Shaping an antibody against a bacterial FeS cluster biogenesis protein

A cysteine set among glycines in a loop is the most distinctive residue of the site on our target, a bacterial FeS cluster biogenesis domain-containing protein. The binder is an antibody Fv. Every structure and every shift in binding here comes from computation, with no measurement to confirm it.

The target sequence: MITLTDAAATYIRALLTKKGDHAEFRLSLKKTGCSGYSYAPNVIAQLNDNDICVETDKGLKIYLDSRYTDYLKGLVIDYRDENTMGLKQKRLVFINPNEESRCGCGESFNIEK

The starting design: VH: QVQLQQSGPGLVKPSGTLSLTCAVSGASVTDDALWSWVRQSPGRGLEWIGGIDDKGGAAYSPSLKSRVTMSVDQPKNQFSLHLTSVTAADTAVYYCARDIYGLDYWGQGTLVTVSS VL: DIQLTQSPSSLSVSVGDRVTITCRASQAIINFLAWYQQKPGKAPKLLLYAASYLQSGVPSRFSGSGSGTDFTLTISSLQPEDFATYYCQHEKLPEFFGGGTKVEIK

Structure prediction before any mutation:
Amino acid sequence: MITLTDAAATYIRALLTKKGDHAEFRLSLKKTGCSGYSYAPNVIAQLNDNDICVETDKGLKIYLDSRYTDYLKGLVIDYRDENTMGLKQKRLVFINPNEESRCGCGESFNIEK
Amino acid sequence: QVQLQQSGPGLVKPSGTLSLTCAVSGASVTDDALWSWVRQSPGRGLEWIGGIDDKGGAAYSPSLKSRVTMSVDQPKNQFSLHLTSVTAADTAVYYCARDIYGLDYWGQGTLVTVSS
Amino acid sequence: DIQLTQSPSSLSVSVGDRVTITCRASQAIINFLAWYQQKPGKAPKLLLYAASYLQSGVPSRFSGSGSGTDFTLTISSLQPEDFATYYCQHEKLPEFFGGGTKVEIK
Repeated sequence: MITLTDAAATYIRALLTKKGDHAEFRLSLKKTGCSGYSYAPNVIAQLNDNDICVETDKGLKIYLDSRYTDYLKGLVIDYRDENTMGLKQKRLVFINPNEESRCGCGESFNIEK
Repeated sequence: QVQLQQSGPGLVKPSGTLSLTCAVSGASVTDDALWSWVRQSPGRGLEWIGGIDDKGGAAYSPSLKSRVTMSVDQPKNQFSLHLTSVTAADTAVYYCARDIYGLDYWGQGTLVTVSS
Repeated sequence: DIQLTQSPSSLSVSVGDRVTITCRASQAIINFLAWYQQKPGKAPKLLLYAASYLQSGVPSRFSGSGSGTDFTLTISSLQPEDFATYYCQHEKLPEFFGGGTKVEIK
């Protein structure tokens, strides 16, 4: 269902380790004025009741907002350099075959402890 | 409990600017949401005008894009609509609404009449 | 632009009837569809989002189904307070509403 590159899997594991025990990776969507919807990755300490656990091709568990599973089916998550406003920095990149048009800005990732 | 309270004049002269403000309580305009305006008239039904997030990202209806702007006032926890060069066709009930997983909270509505 | 076509435009029904309203999108929209109820003089009220998810506080007699282009709102047993106009809405920006379906109780 969800494919991770080696780079993405390594990065996500590092985030989960940094956050500590009980940390899980969650993926949802949020509305923005720029793109309509953007990816909302989070590291969470408490699972949401309606989330779906997906085992990825790298053995890493990802929890999906169940409302968007149809849209997220076939998603590839990578971790690579993105040029944002003239600045090159590594971030999670979401490549979705269901996307009709894409915002190229990538999603910033926030961890709340 | 989230409440959206609208304010602004209900009468606007042709070619003038329609300006409305929506005050948010029980939630913050900095929440992960789009803060939207929708209007309704007897001949057009419900029409999405646009929405704005707290970071200034805005999307507008293609048919209104040239005449509409929106803004967020974070200190006042408010967001606003401005529609320029109005005509009688802009007479409608205007609603503000919070847009997360659909438009889950709506303002009370403001009838705006465009007339001399 | 996405056009949403609701059917029927109106219907007259009795309390207890099963009501089905359809919404067809001009292009596939996956499940990015919401349903609203509106009574005269009031703002619309969100019933369902993501095609089938019930908004908090909405009675379980309301349900939604569909994906892609064809969507359905069902009221399993119509109550007197369900007389209203129902709208579908495409949730991905730019947003568009259907033309509405007026449900009148006989």

Binder residues carry H: for the heavy chain or L: for the light chain, and target residues have no prefix. Numbering is sequential along each chain and follows no antibody scheme.

The starting design has no reliable placement on the target, so its contacts are unknown. What happens when L:F32Y adds a hydroxyl to a ring in CDR-L1? The variant underperforms in silico. It cannot be placed reliably either, so no contact explains the result.

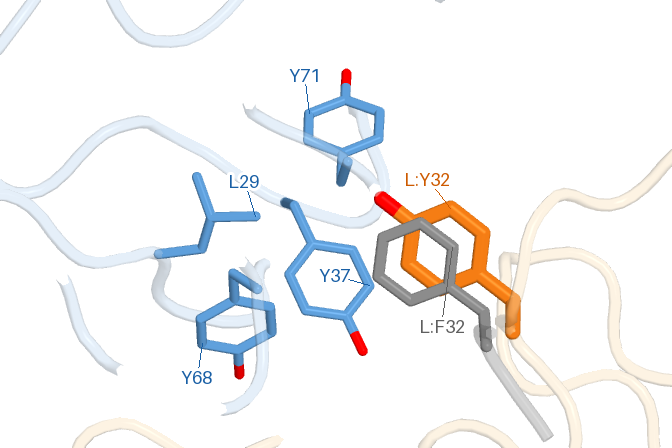
L:F32Y is shown with target Leu29, Tyr37, Tyr68 and Tyr71, the old side chain in gray, the new in orange and target residues in blue. Only one of the repeated predictions is pictured each time, with dashes for its possible hydrogen bonds; only those that persist from model to model count as bonds in the text.

What about L:K92I, which trades a positive charge in CDR-L3 for a branched hydrocarbon? Predicted binding is reduced relative to the start, and the arrangement of the complex stays uncertain.

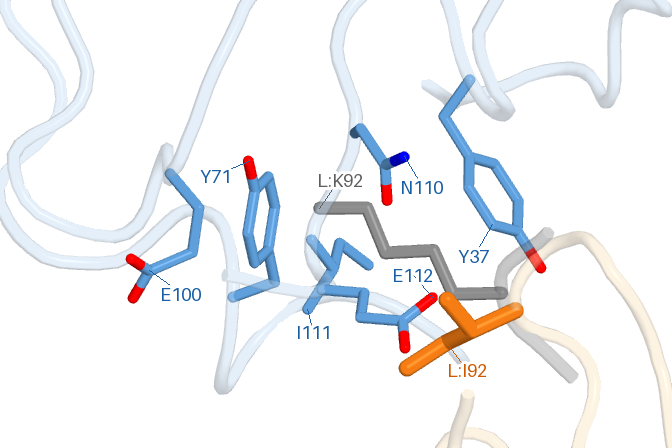
L:K92I is shown with target Tyr37, Tyr71, Glu100 and Ile111.

How does H:L34Q + L:F32Y + L:Y49R + L:L93I fare, altering CDR-H1, CDR-L1, the light framework and CDR-L3 together? It is predicted to bind worse. There is no trustworthy structure to inspect, and the loss cannot be divided among the changes.

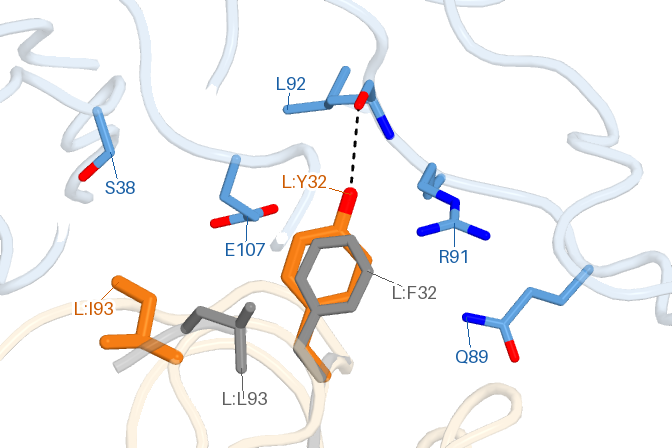
L:F32Y and L:L93I appear with target Ser38, Gln89, Arg91, Leu92 and Glu107, the old binder overlaid on the new pose.

What does an acidic side chain do in place of a CDR-H3 glycine, as in H:G102E? This change is predicted to weaken binding, again with no dependable placement.

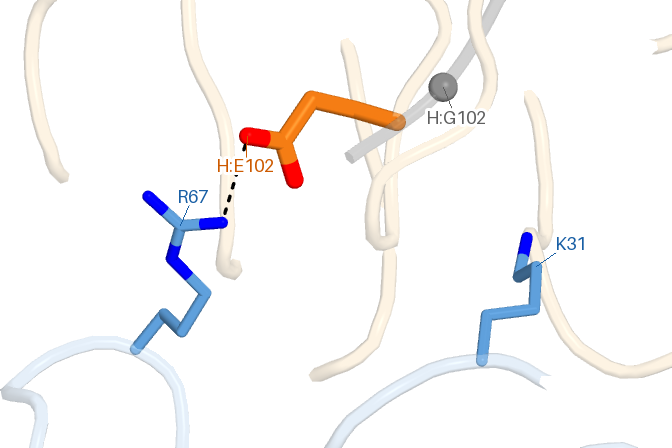
H:G102E is shown with target Lys31 and Arg67.

What should we expect of H:D32Y + H:L34Q + H:Y101W + L:I30Q, which adds aromatic bulk to CDR-H1 and CDR-H3 and amides to CDR-H1 and CDR-L1? The combination underperforms the start in silico, and its structure is too uncertain to say why.

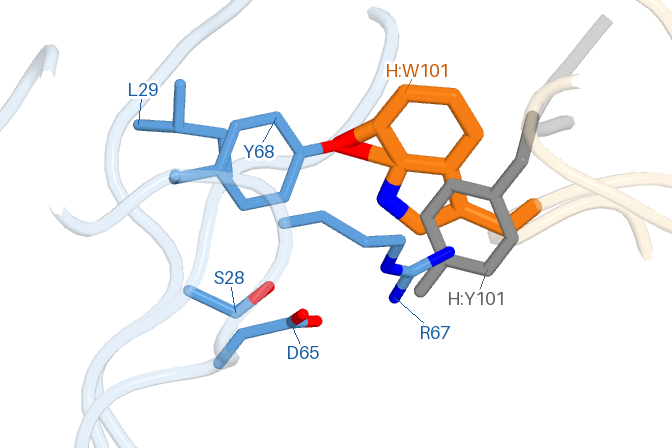
H:Y101W is shown with target Ser28, Leu29, Asp65, Arg67 and Tyr68.

And if the CDR-H3 glycine takes a positive charge, with H:G102K? Predicted binding is reduced, the complex remains unsettled, and we keep the starting design. Since both charges lose, the position may need glycine's small size or flexibility.

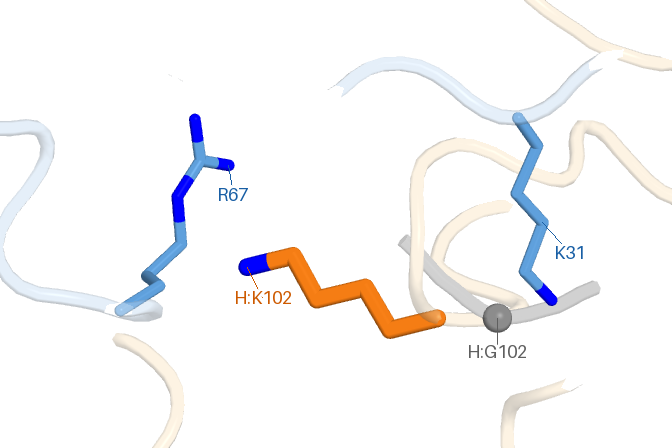
H:G102K is shown with target Lys31 and Arg67.

What comes of enlarging an aromatic side chain in CDR-L2 with L:Y53W? The variant outperforms the start in silico and becomes the best design so far. We now have a credible complex, in which L:Trp53 rests against Asn50, Ser66 and Arg67. The broader ring may help seat this version of the antibody against those target loops.

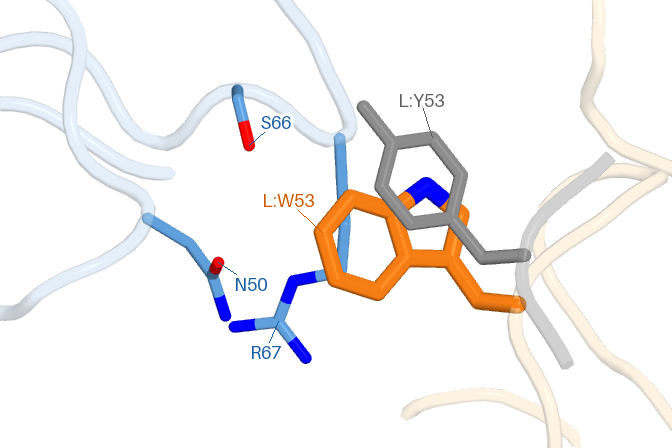
L:Y53W is shown with target Asn50, Ser66 and Arg67.

In that complex, H:Ala59 in CDR-H2 grazes Gly33, while L:Lys92 and L:Leu93 lie against Tyr37 and Gly36, respectively. What if they change along with the tryptophan, in H:A59S + L:W53Y + L:K92M + L:L93N? The variant is predicted to bind far worse and is set aside. It loses its defined placement, perhaps because several packing contacts are disturbed at once, but no single change can be blamed.

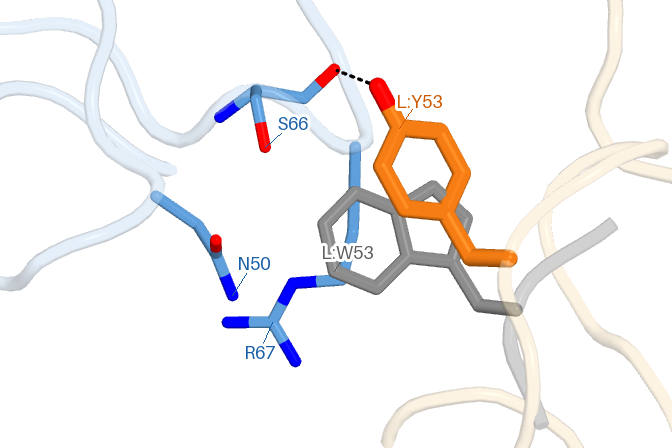
L:W53Y is shown with target Asn50, Ser66 and Arg67.

H:Ile100 in CDR-H3 only brushes Lys31 and Tyr37. Does trimming it by a carbon, with H:I100V, matter? Predicted binding is improved, and the change is kept. Valine makes the same faint contacts, while L:Leu93 gains packing against Gly33. The smaller residue may let the neighboring loops settle differently.

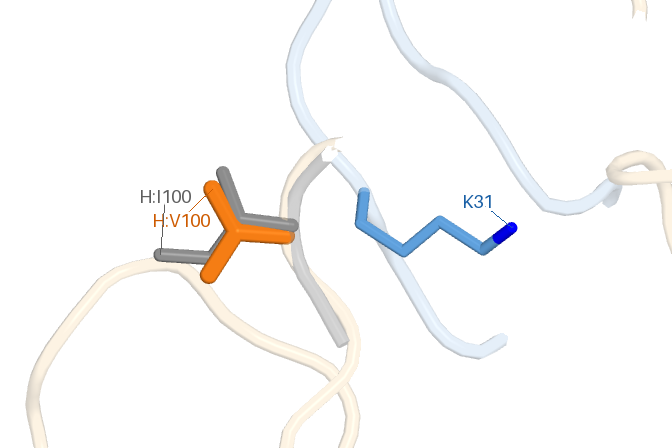
H:I100V is shown with target Lys31.

In CDR-H1, H:Ala33 skims Lys31 and H:Leu34 presses against it. What follows from H:A33Q + H:L34S + H:V100W + L:K92Y, which also replaces the new valine and the lysine lying on Tyr37? Predicted binding is sharply reduced, and the variant, which has no reliable placement, is dropped. Crowding near Lys31 is plausible, though the changes are not separated.

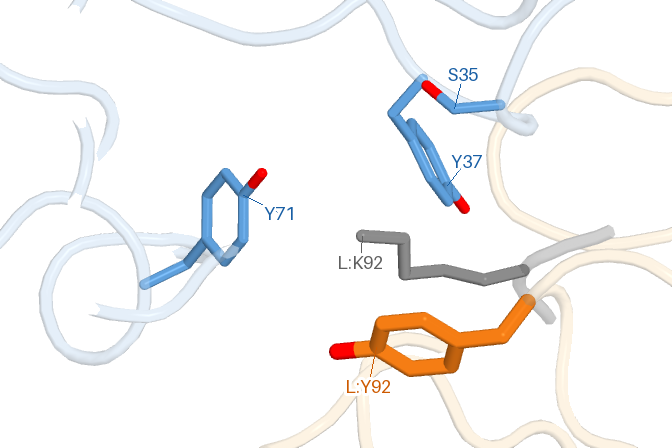
L:K92Y appears with target Ser35, Tyr37 and Tyr71, the variant overlaid on the earlier design's pose.

H:Gly57 in CDR-H2 just reaches Gly33, and L:Ile30 sits against Asp70, Tyr71 and Asn98. Framework residue L:Tyr49 packs against Arg67 and hydrogen-bonds to it, while L:Leu93 covers Gly33 and Gly36. How does H:G57T + L:I30F + L:Y49H + L:L93N compare? It is predicted to bind better and becomes the best design so far.

H:Thr57 and H:Ala59 now pack against Gly33, and L:Phe30 keeps the isoleucine's partners. L:His49 retains a hydrogen bond to Arg67, with L:Ala50 taking up packing there. L:Asn93 hydrogen-bonds to the backbone of Cys34. An amide plausibly suits a glycine-rich loop, whose backbone is accessible, but the credit belongs to the whole set.

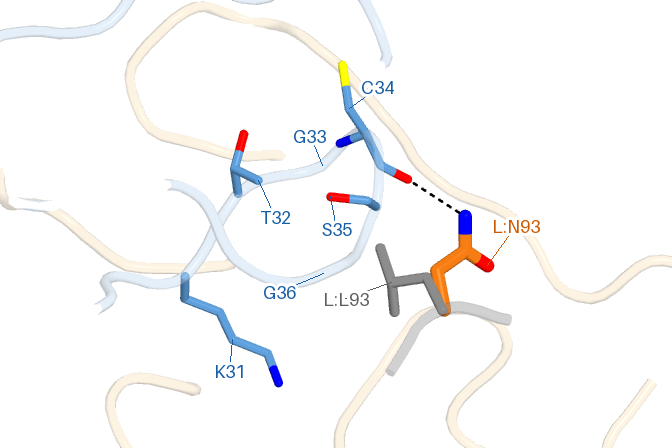
L:L93N is shown with the target stretch from Lys31 to Gly36.

H:Leu34 still leans on Lys31. What does a polar ring do there, with H:L34H? It underperforms in silico, so leucine stays. The histidine packs against Lys31, Thr32 and Gly36, makes a backbone-to-backbone hydrogen bond with Lys31 and bonds to the Gly33 backbone. H:Asp32 also gains contact with Thr32, while H:Ala59 loses its packing on Gly33. Burying a polar ring may cost more than these contacts repay.

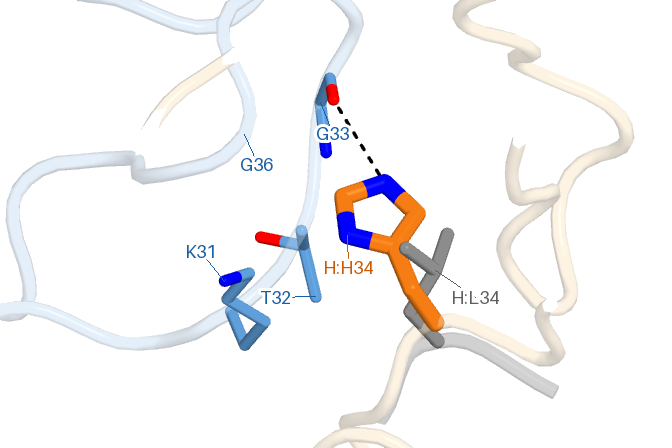
H:L34H is shown with target Lys31, Thr32, Gly33 and Gly36.

L:Glu95 in CDR-L3 forms a salt bridge with Lys31. What happens when L:E95Q removes its charge? The change is predicted to strengthen binding and is carried forward. Glutamine hardly contacts Lys31, but L:Asn93 gains a backbone-to-backbone hydrogen bond with Ser35. Lys31 has a salt bridge to H:Asp99 in this variant, so another acid may be worth less than a better fit between the loops.

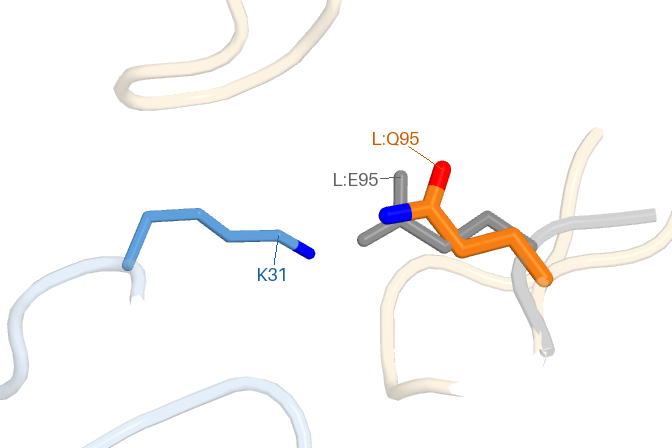
L:E95Q is shown with target Lys31.

H:Asp32 in CDR-H1 both packs against Lys30 and forms a salt bridge with it. Does a longer acid, H:D32E, make a difference? Predicted binding is essentially unchanged, and aspartate stays. Glutamate keeps the salt bridge without the packing, suggesting that the acid's exact length matters little.

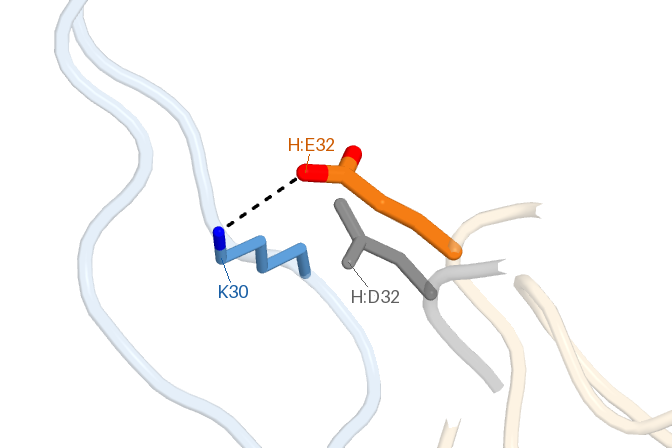
H:D32E is shown with target Lys30.

L:Glu91 in CDR-L3 hydrogen-bonds to Lys31 through its own backbone. What does reversing its side-chain charge with L:E91R do? The variant is predicted to bind far worse and is discarded. No dependable complex remains. A bulky cation near Lys31 may repel it or distort the binder loop, even though the original bond uses the backbone.

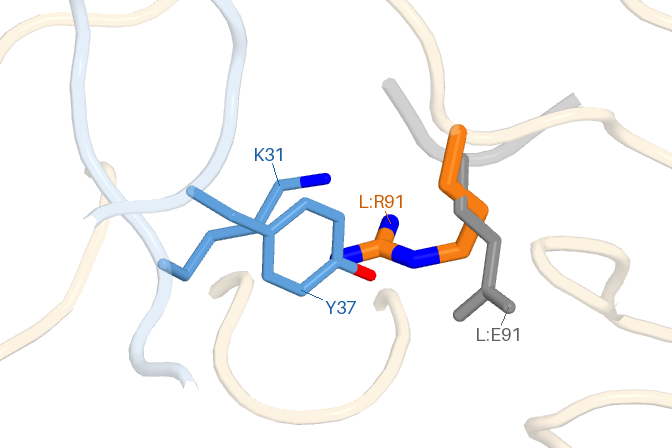
L:E91R appears with target Lys31 and Tyr37, the variant overlaid on the earlier design's pose.

L:Trp53 currently lies against Asn50 and Arg67. What does L:W53Y do on its own? The two designs perform about equally in silico, and tryptophan is retained. Tyrosine keeps the Arg67 packing and hydrogen-bonds to Ser66. Tryptophan's earlier advantage therefore seems to depend on the surrounding interface.

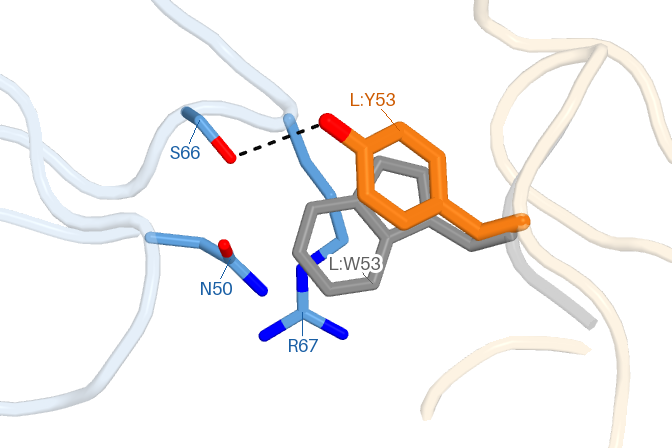
L:W53Y is shown with target Asn50, Ser66 and Arg67.

H:Tyr101 in CDR-H3 hydrogen-bonds to the Leu29 backbone and rests on Arg67 and Tyr68. How does the smaller ring of H:Y101H fare? Predicted binding stays about level, so tyrosine remains. Histidine preserves the packing and bonds to Tyr68 instead, which may compensate for the lost bond.

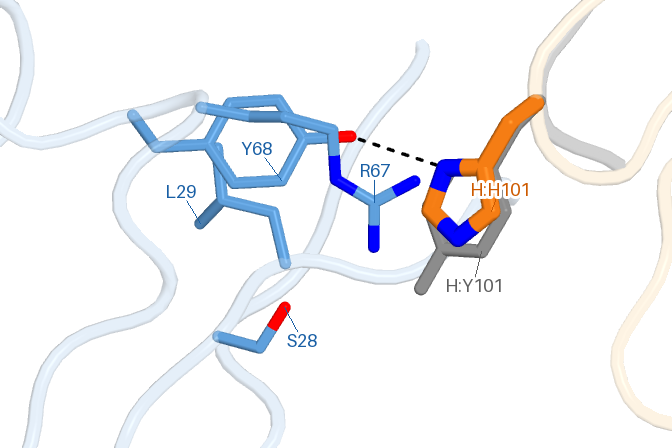
H:Y101H is shown with target Ser28, Leu29, Arg67 and Tyr68.

L:Phe30 in CDR-L1 covers Asp70, Tyr71 and Asn98. What if L:F30M exchanges its ring for a flexible chain? There is little difference in predicted binding, and phenylalanine is kept. Methionine holds Asp70 and Tyr71 but gives up Asn98, and L:Lys92 loses a hydrogen bond to Tyr71. Those lost contacts appear dispensable here.

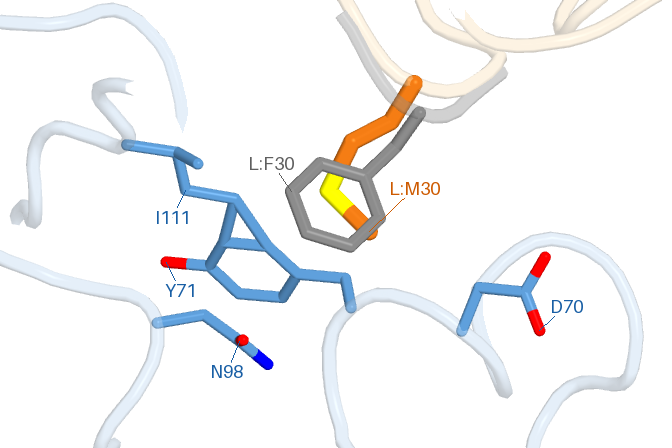
L:F30M is shown with target Asp70, Tyr71, Asn98 and Ile111.

The best design overall carries H:G57T + H:I100V + L:I30F + L:Y49H + L:Y53W + L:L93N + L:E95Q. It is predicted to bind far better than the start, with a confidently modelled interface.

Its sequence: VH: QVQLQQSGPGLVKPSGTLSLTCAVSGASVTDDALWSWVRQSPGRGLEWIGGIDDKGTAAYSPSLKSRVTMSVDQPKNQFSLHLTSVTAADTAVYYCARDVYGLDYWGQGTLVTVSS VL: DIQLTQSPSSLSVSVGDRVTITCRASQAIFNFLAWYQQKPGKAPKLLLHAASWLQSGVPSRFSGSGSGTDFTLTISSLQPEDFATYYCQHEKNPQFFGGGTKVEIK

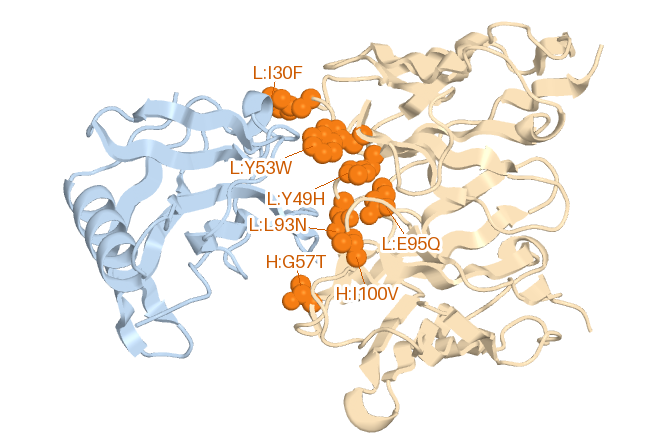
The whole final complex shows the target in pale blue and the binder in pale orange, with side chains that differ from the start as orange spheres.

What, then, does this target want? At its lysines, the predictions favor selectively placed acids: aspartate or glutamate at H:32 for Lys30, and H:Asp99 for Lys31. Around Lys31 they also favor hydrophobic H:Leu34, compact H:Val100, neutral L:Gln95 and retention of L:Glu91. Along the cysteine loop, the favored design offers modest side chains, with L:Asn93 and H:Asp53 bonding to the target backbone and H:Thr57 and H:Ala59 fitting against Gly33.

Around the target's tyrosines and Arg67, the predictions favor broad packing surfaces. L:Phe32 meets Leu29, Tyr37, Tyr68 and Tyr71, L:Lys92 lies on Tyr37, and rings at H:101 and L:53 rest on Arg67, which also hydrogen-bonds to L:His49 and, through its backbone, to L:Asn31. Once this interface is established, histidine at H:101, tyrosine at L:53 and methionine at L:30 are each tolerated. The predictions disfavor arginine at L:91 strongly and histidine at H:34 plainly, along with, in the starting design, a charged residue at H:102, tyrosine at L:32 and isoleucine at L:92.